Mutating a minibinder against a VCBS repeat-containing protein

The target is a VCBS repeat-containing protein from Flavobacterium rakeshii, and the binder is a helical minibinder of 64 residues.

Target sequence: MKFFFYTAVAIVCLASCNNKTQDKTLAKADITTEKDTLILSKKFNDNIVVGDFDGDTQKDSAFLMLNTQNNLHAIKIKYHSGNTDILGGGNSIVGNKKFTDAGLGIFKIAPKDHIYFNNVGVDGDILREEDVKDEDKIKLPNDGIFLHYKESCGGGIIYNENGTYKWIIQE

Starting binder: NLKEAYEDVRKIMMPVPYKEVKKGKEEALKKLGDKYPPEIEKVLNKFVEHAEEKYKKLKEAEAQ

In silico complex, binder last:
Amino acid sequence: MKFFFYTAVAIVCLASCNNKTQDKTLAKADITTEKDTLILSKKFNDNIVVGDFDGDTQKDSAFLMLNTQNNLHAIKIKYHSGNTDILGGGNSIVGNKKFTDAGLGIFKIAPKDHIYFNNVGVDGDILREEDVKDEDKIKLPNDGIFLHYKESCGGGIIYNENGTYKWIIQE
Amino acid sequence: NLKEAYEDVRKIMMPVPYKEVKKGKEEALKKLGDKYPPEIEKVLNKFVEHAEEKYKKLKEAEAQ
């Protein structure tokens, strides 16, 4: 993607760079974030995870990035195909909920070959494995990314299911 | 209801370190106790139990 769109930005002038597509306004914060503000985070011990994050059997890389404008962390996933996705570091949607900060402390692979479950029930109870029906257990379609605070509750697994990012609650 | 109590408890308890979780429970009771009696203590006890198990496993892993 060329960041040329940005000197034109155009939007500043009432009519000047009107050739831009509608989607540029929705991605403007991401473009600005990608250009000047995301750096690889050095706040935590682990900031790179390697796995197959889209199910193509090729290794992909996920990077824990710091957005220097707001001090929130993002996940930048670079797929073997060359495509990239950015989650967090501001306003993102994962599993139909806001996902703004990936900087919980722990940043590790969630292997595909493990069985997971949301450990918070519909009534808000924290569940153990024996409380979870087999039909509510989750087998990942590919590797995911485990995020969690080191010494407190709060976290989850982000994974890509057919191009849509989803969340598994891991308190 | 328990779901609403859980959501409010989570906001208070999530930043609380495992080793301070009993103190966090006391703060949550002060802030939320009148809003959700008796549900709030049930939710808090489950949260504390979970956090204490996580802390125990963390300390065991560090001991090697």

The site is made almost entirely of loops. One stretch of the target, N119 to I126, mixes small hydrophobic side chains with the acidic D123 and D125. Another leads from the strand residue H148 through Y149, E151, S152 and C153 to G154, and the end of the chain contributes Q170 and E171. The binder faces this surface with helix 1, the loop after it, and helix 3.

Nothing here is measured: the structures are predicted, and each outcome comes from comparing computed interfaces. Every round mutates the baseline, meaning the best design so far, and is judged against it.

1. The first mutation is L58A, in helix 3 of the binder, where the leucine rests against target E151. It is predicted to be binding-neutral, and the starting design remains the baseline. The alanine makes no lasting contact with the target, while a backbone hydrogen bond to target S152 passes from binder M14 to P15 and V16. The leucine's contact with the glutamate seems to be worth little.

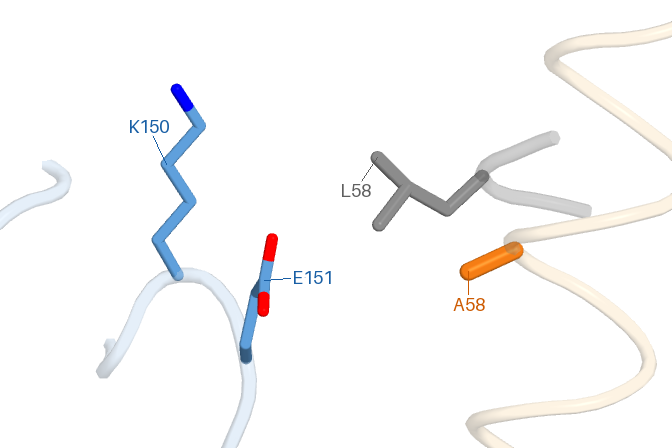
L58A beside target K150 and E151, with the old side chain in gray, the new one in orange and target residues in blue. Throughout, dashed lines are the polar contacts of just the one model drawn; some don't hold up in repeat predictions, and the text doesn't count them.

2. P17V changes a proline in the binder's loop that only grazes target E151 and S152. With valine introduced, the modelled complex is weaker, so the proline stays. The variant cannot be placed on the target reliably, which leaves no new contacts to interpret. Proline restricts the backbone, and it may help hold the loop in shape for its neighbour Y18.

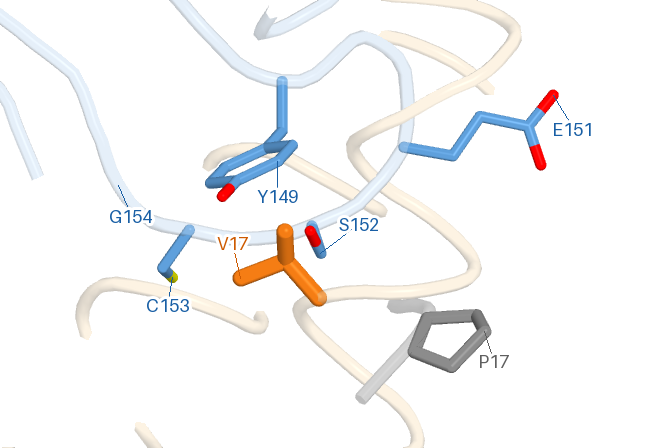
P17V laid onto the earlier design's pose, with target Y149, E151, S152, C153 and G154.

3. This round combines R10M and V16A. R10, in helix 1, lies against target E171 and forms a salt bridge with it, while V16, in the loop, just brushes target S152. The variant is predicted to bind more weakly than the baseline, and it is dropped. Its position on the target is uncertain. Methionine gives up the charge and alanine takes bulk from the loop, but this round cannot tell us which matters.

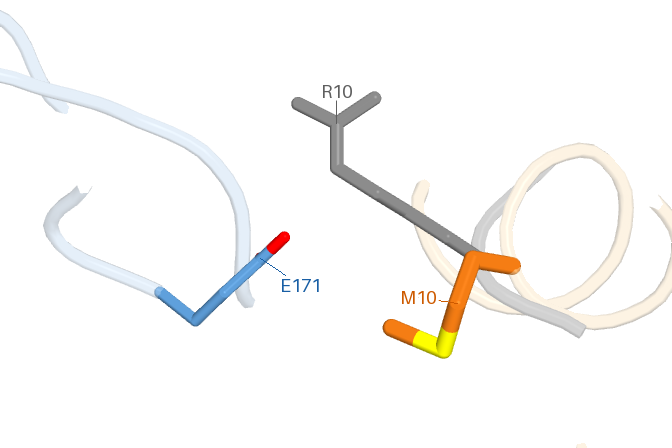
R10M near target E171, with the variant superimposed on the earlier design's pose.

4. R10E reverses the charge of the same arginine, the salt-bridge partner of target E171. The mutation is computed to be neutral for binding, and the baseline is unchanged. E10 still lies against E171, now with like charges close together, and binder F47 picks up a contact with E171. The salt bridge therefore looks dispensable, which makes its loss alone a poor explanation for round 3.

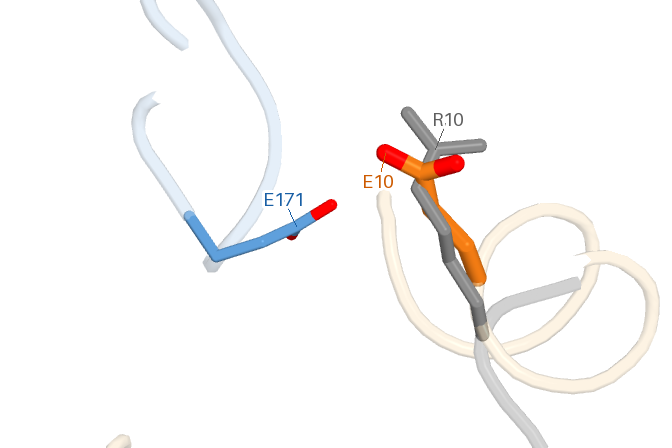
R10E and target E171.

5. V16L enlarges the loop valine that lightly touches target S152. With leucine in place, the predicted complex is about as tight as before, and the valine is retained. The backbones of L16 and P15 now hydrogen-bond to S152 in place of M14, while binder Y6 reaches target D123 and binder M14 reaches target E171. These small rearrangements apparently add up to no advantage.

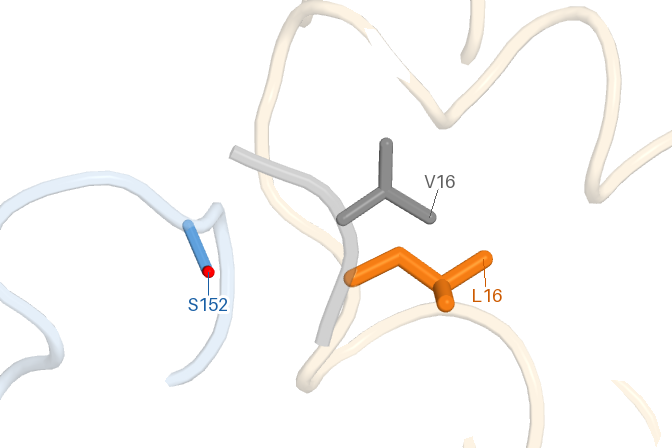
V16L next to target S152.

6. L58N puts a polar amide where the leucine leans on target E151. This variant is expected to bind on par with the baseline and is not carried forward. The asparagine finds no stable partner, the binder shifts on the target, and the hydrogen bond to target S152 again moves from binder M14 to P15 and V16. As with alanine, the interface seems to manage without the leucine.

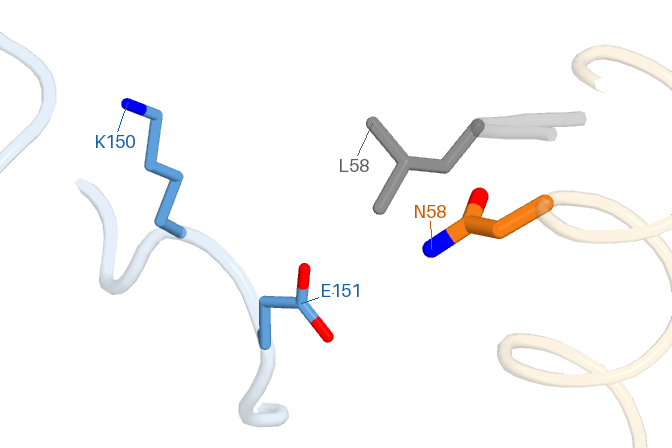
L58N with target K150 and E151.

7. F47Y adds a hydroxyl to a helix 3 ring that sits against target C153. It is a large predicted gain for binding, and the variant becomes the baseline. Y47 keeps the C153 contact, extends its packing to target I126 and E171, and hydrogen-bonds to E171. Elsewhere, binder R10 gains a contact with target I169 and binder M14 loses its bond to target S152. Tyrosine probably suits this spot because its ring covers nonpolar surface while its hydroxyl serves the neighbouring acid.

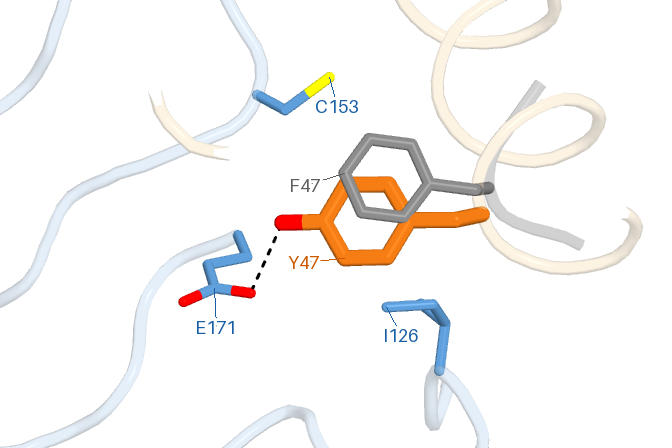
F47Y among target I126, C153 and E171.

8. Y6K replaces a helix 1 tyrosine that, in the new baseline, lies over target D123 and G124 and hydrogen-bonds to the D123 backbone. When lysine is introduced, the modelled complex is tighter, so Y6K joins F47Y in the baseline. K6 preserves the backbone bond and the G124 contact and adds a salt bridge to target D125. Binder K3 also bonds to the backbone of target V122, although binder R10 and K46 lose touch with target I169 and D125, respectively. A flexible, positive side chain is plausibly a better match for this acidic loop.

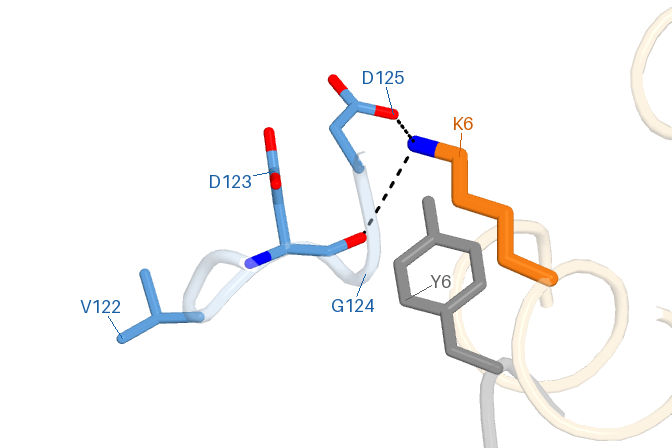
Y6K alongside target V122, D123, G124 and D125.

9. K6H exchanges that lysine, with its links to target D123, G124 and D125, for histidine. The variant is expected to show weaker binding than the baseline, and lysine is kept. H6 lies against D123 and G124 and bonds to the G124 backbone, but makes no salt bridge. Binder K3 also lets go of target V122, and binder Y47 of target I126. Histidine is shorter and mostly uncharged at neutral pH, which fits the idea that this position benefits from a charge reaching D125.

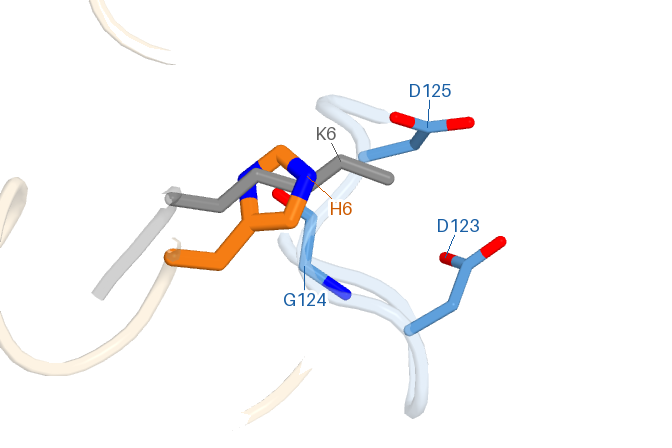
K6H with target D123, G124 and D125.

10. K6E and L58I come together, altering the lysine paired with target D125 and the leucine touching target E151. The pair is a large predicted loss for binding and is discarded. E6 makes only a hydrogen bond to the target G124 backbone, I58 has no persistent contact, and the K3 and Y47 contacts lost in round 9 disappear again. An acid facing an acidic loop is the likelier culprit, since position 58 tolerated earlier changes, but neither mutation is tested alone.

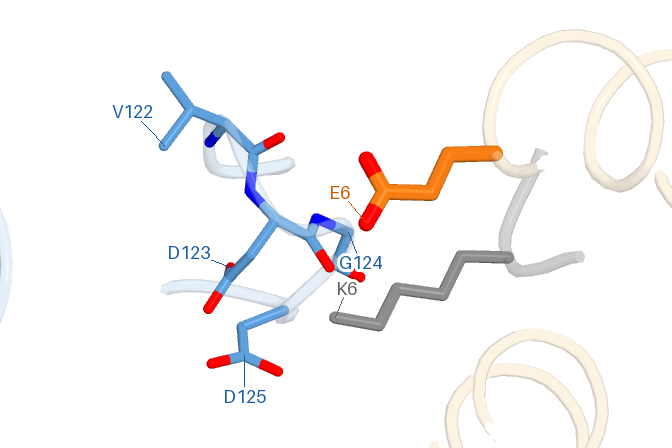
K6E beside the target loop from V122 to D125.

11. Next are Y18R and H50V. In the binder's loop, Y18 pairs backbone to backbone with target E151, lies across E151, S152 and C153, and hydrogen-bonds to the S152 backbone. In helix 3, H50 touches target I126 and E171 and bonds to the E171 backbone. With both replaced, the computed complex is much weaker, and the baseline stands. R18 retains only the backbone pairing, V50 contacts target I126 and R128, and the binder moves, rearranging contacts along helix 1. Losing either ring could be responsible.

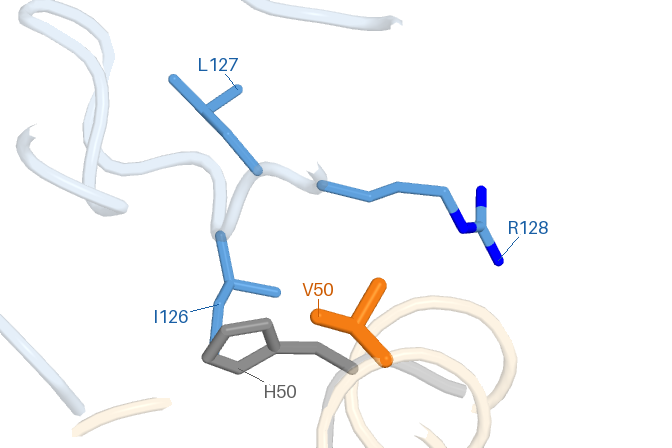
H50V with target I126, L127 and R128, the old binder laid onto the new pose.

12. Y18W puts a larger aromatic in place of the tyrosine spanning target E151, S152 and C153. The variant is expected to bind far more weakly than the baseline and is set aside. No dependable arrangement of the complex emerges, so contacts cannot explain the result. One possibility is that the indole is too bulky for the space tyrosine occupies.

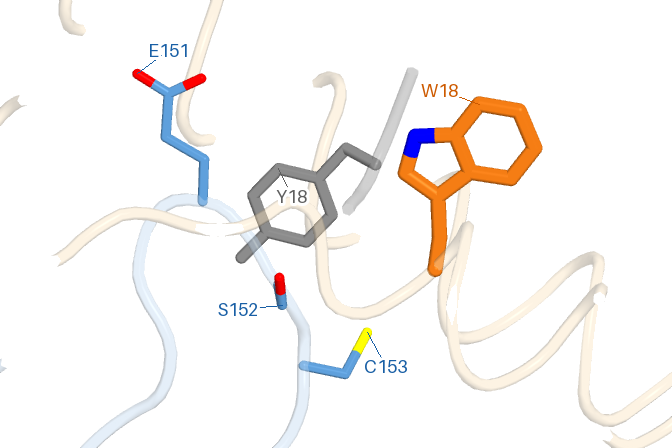
Y18W overlaid on the earlier design's pose, with target E151, S152 and C153.

13. M14G and P15K alter the junction of helix 1 and the loop. M14 touches target Y149 and G154 and pairs its backbone with that of G154, while P15 also rests on Y149. Together they are a predicted gain for binding, and both enter the baseline. G14 forms main-chain hydrogen bonds with target C153 as well as G154, K15 maintains the Y149 contact, and binder Y47 gains packing against target E171. Glycine may let the backbones approach more closely, and lysine may suit the acidic surroundings, but the credit belongs to the pair.

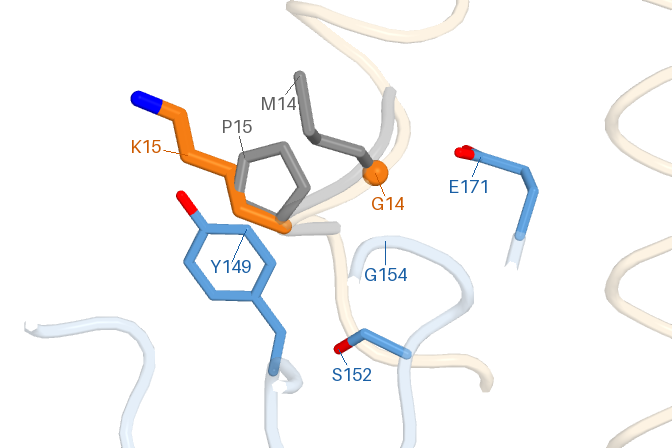
M14G and P15K with target Y149, S152, G154 and E171.

14. Y18F removes the hydroxyl from the tyrosine that covers target E151 to C153 and bonds to the S152 backbone. The predicted strength of the complex is about the same, so tyrosine stays. F18 loses that bond but keeps the packing and the backbone pairing with E151, and binder K54 gains hydrogen bonds to target H148 and the C153 backbone. The ring seems to matter more than the hydroxyl, though the new K54 bonds may offer some compensation.

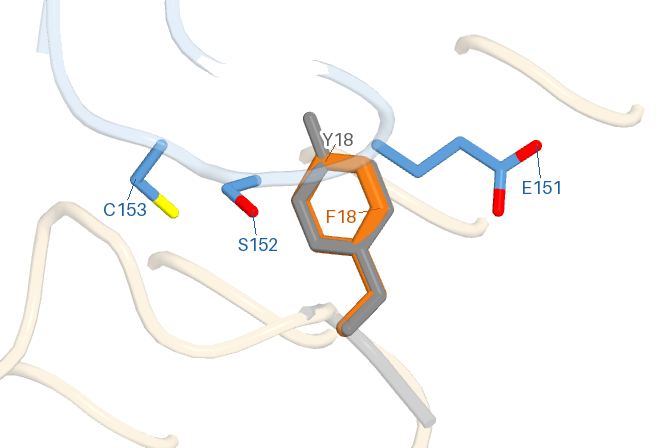
Y18F against target E151, S152 and C153.

15. N1S is paired with R10M. The binder's first residue has no regular contact with the target, while R10 now lies against target V120 and E171 and bonds to the G124 backbone. The variant is predicted to bind on par with the baseline, and neither mutation is adopted. S1 remains free, and M10 keeps the packing without the hydrogen bond. A long side chain may be enough here. That casts suspicion on V16A in round 3, although the background has since changed.

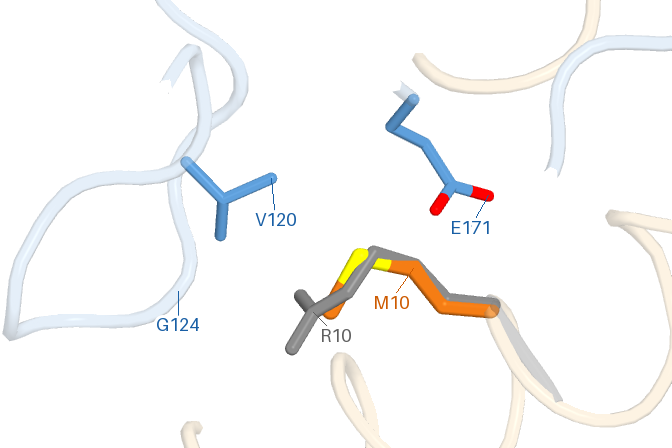
R10M with target V120, G124 and E171.

16. Y47V and H50R change neighbours on one face of helix 3. Both original residues contact target I126 and C153 and hydrogen-bond to E171, in the histidine's case to its backbone. The combination is computed to be a large loss for binding and is not kept. V47 no longer holds on to the target, whereas R50 preserves the I126 contact and the backbone bond, and binder R10 gains a salt bridge to E171. Given round 7, removing the tyrosine is the more likely cause, but H50R may contribute.

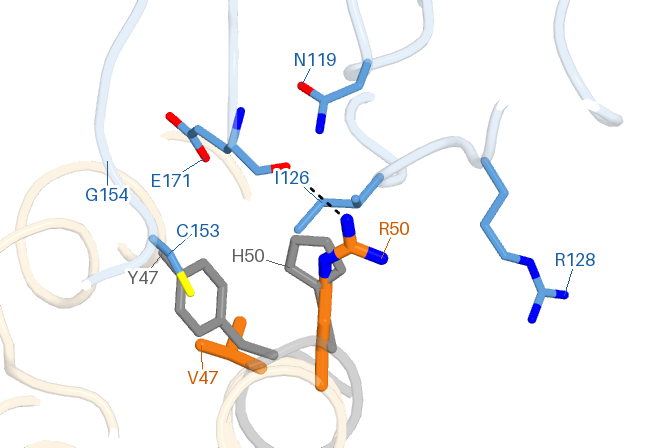
Y47V and H50R with target N119, I126, R128, C153, G154 and E171.

17. A51R places a long, charged side chain in helix 3, where alanine only skims target C153. When arginine is introduced, the modelled complex is much weaker, and alanine remains. R51 does touch C153 and hydrogen-bond to target S152. However, binder G14 trades its bond with the C153 backbone for one to S152, and binder Y47 loses its packing on target C153 and E171. The arginine appears to crowd out interactions more valuable than its own.

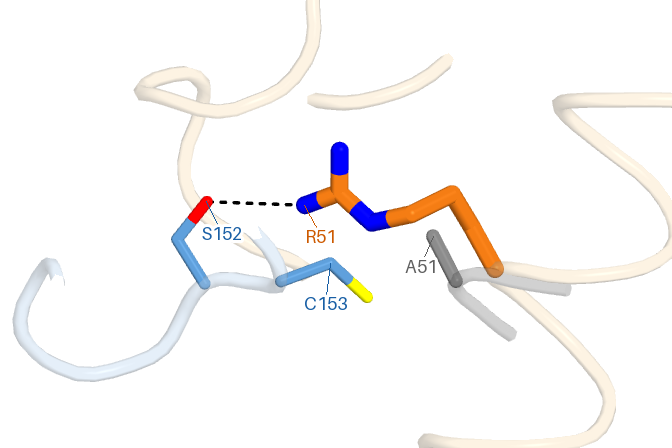
A51R beside target S152 and C153.

18. Y18S substitutes a small polar residue for the ring lying over target E151, S152 and C153. The variant is expected to bind more weakly than the baseline, which keeps its tyrosine. S18 retains the backbone pairing and adds a hydrogen bond to the E151 backbone, but the packing is gone. Binder K54 gains the same bonds as with phenylalanine, so the difference between those variants points to the ring itself.

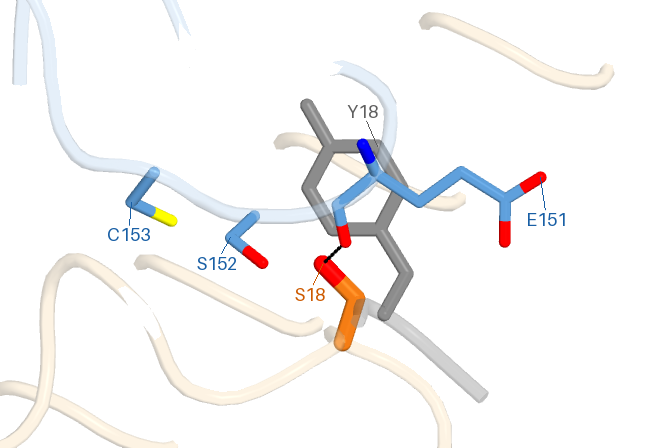
Y18S with target E151, S152 and C153.

The best design is the one from round 13, carrying Y6K, M14G, P15K and F47Y. It is predicted to bind far better than the starting design, and its interface is modelled with confidence.

Final binder: NLKEAKEDVRKIMGKVPYKEVKKGKEEALKKLGDKYPPEIEKVLNKYVEHAEEKYKKLKEAEAQ

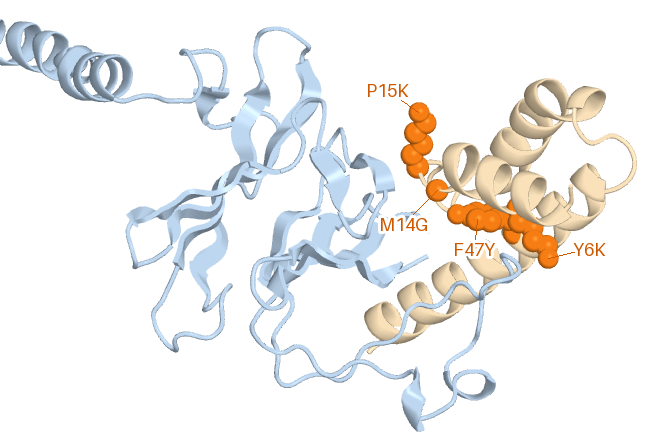
The whole final complex, with the target in pale blue, the binder in pale orange and side chains that differ from the start as orange spheres.

For this target, the predictions favor aromatic rings at binder positions 47 and 18. Position 47 does best with tyrosine, which spans target I126, C153 and E171 and hydrogen-bonds to the glutamate. Position 18 takes tyrosine or phenylalanine over target E151 to C153, while serine appears too small and tryptophan too large. At position 6 they favor lysine, within reach of target D125, over tyrosine or histidine. They also favor G14 together with K15, where the binder's backbone pairs with target C153 and G154.

Binder positions 10 and 58 look tolerant. P17 is worth keeping, and keeping H50 is prudent, though it was only changed alongside other residues. The predictions argue against a bulky residue such as arginine at position 51, and probably against an acid at position 6, facing the target's aspartates.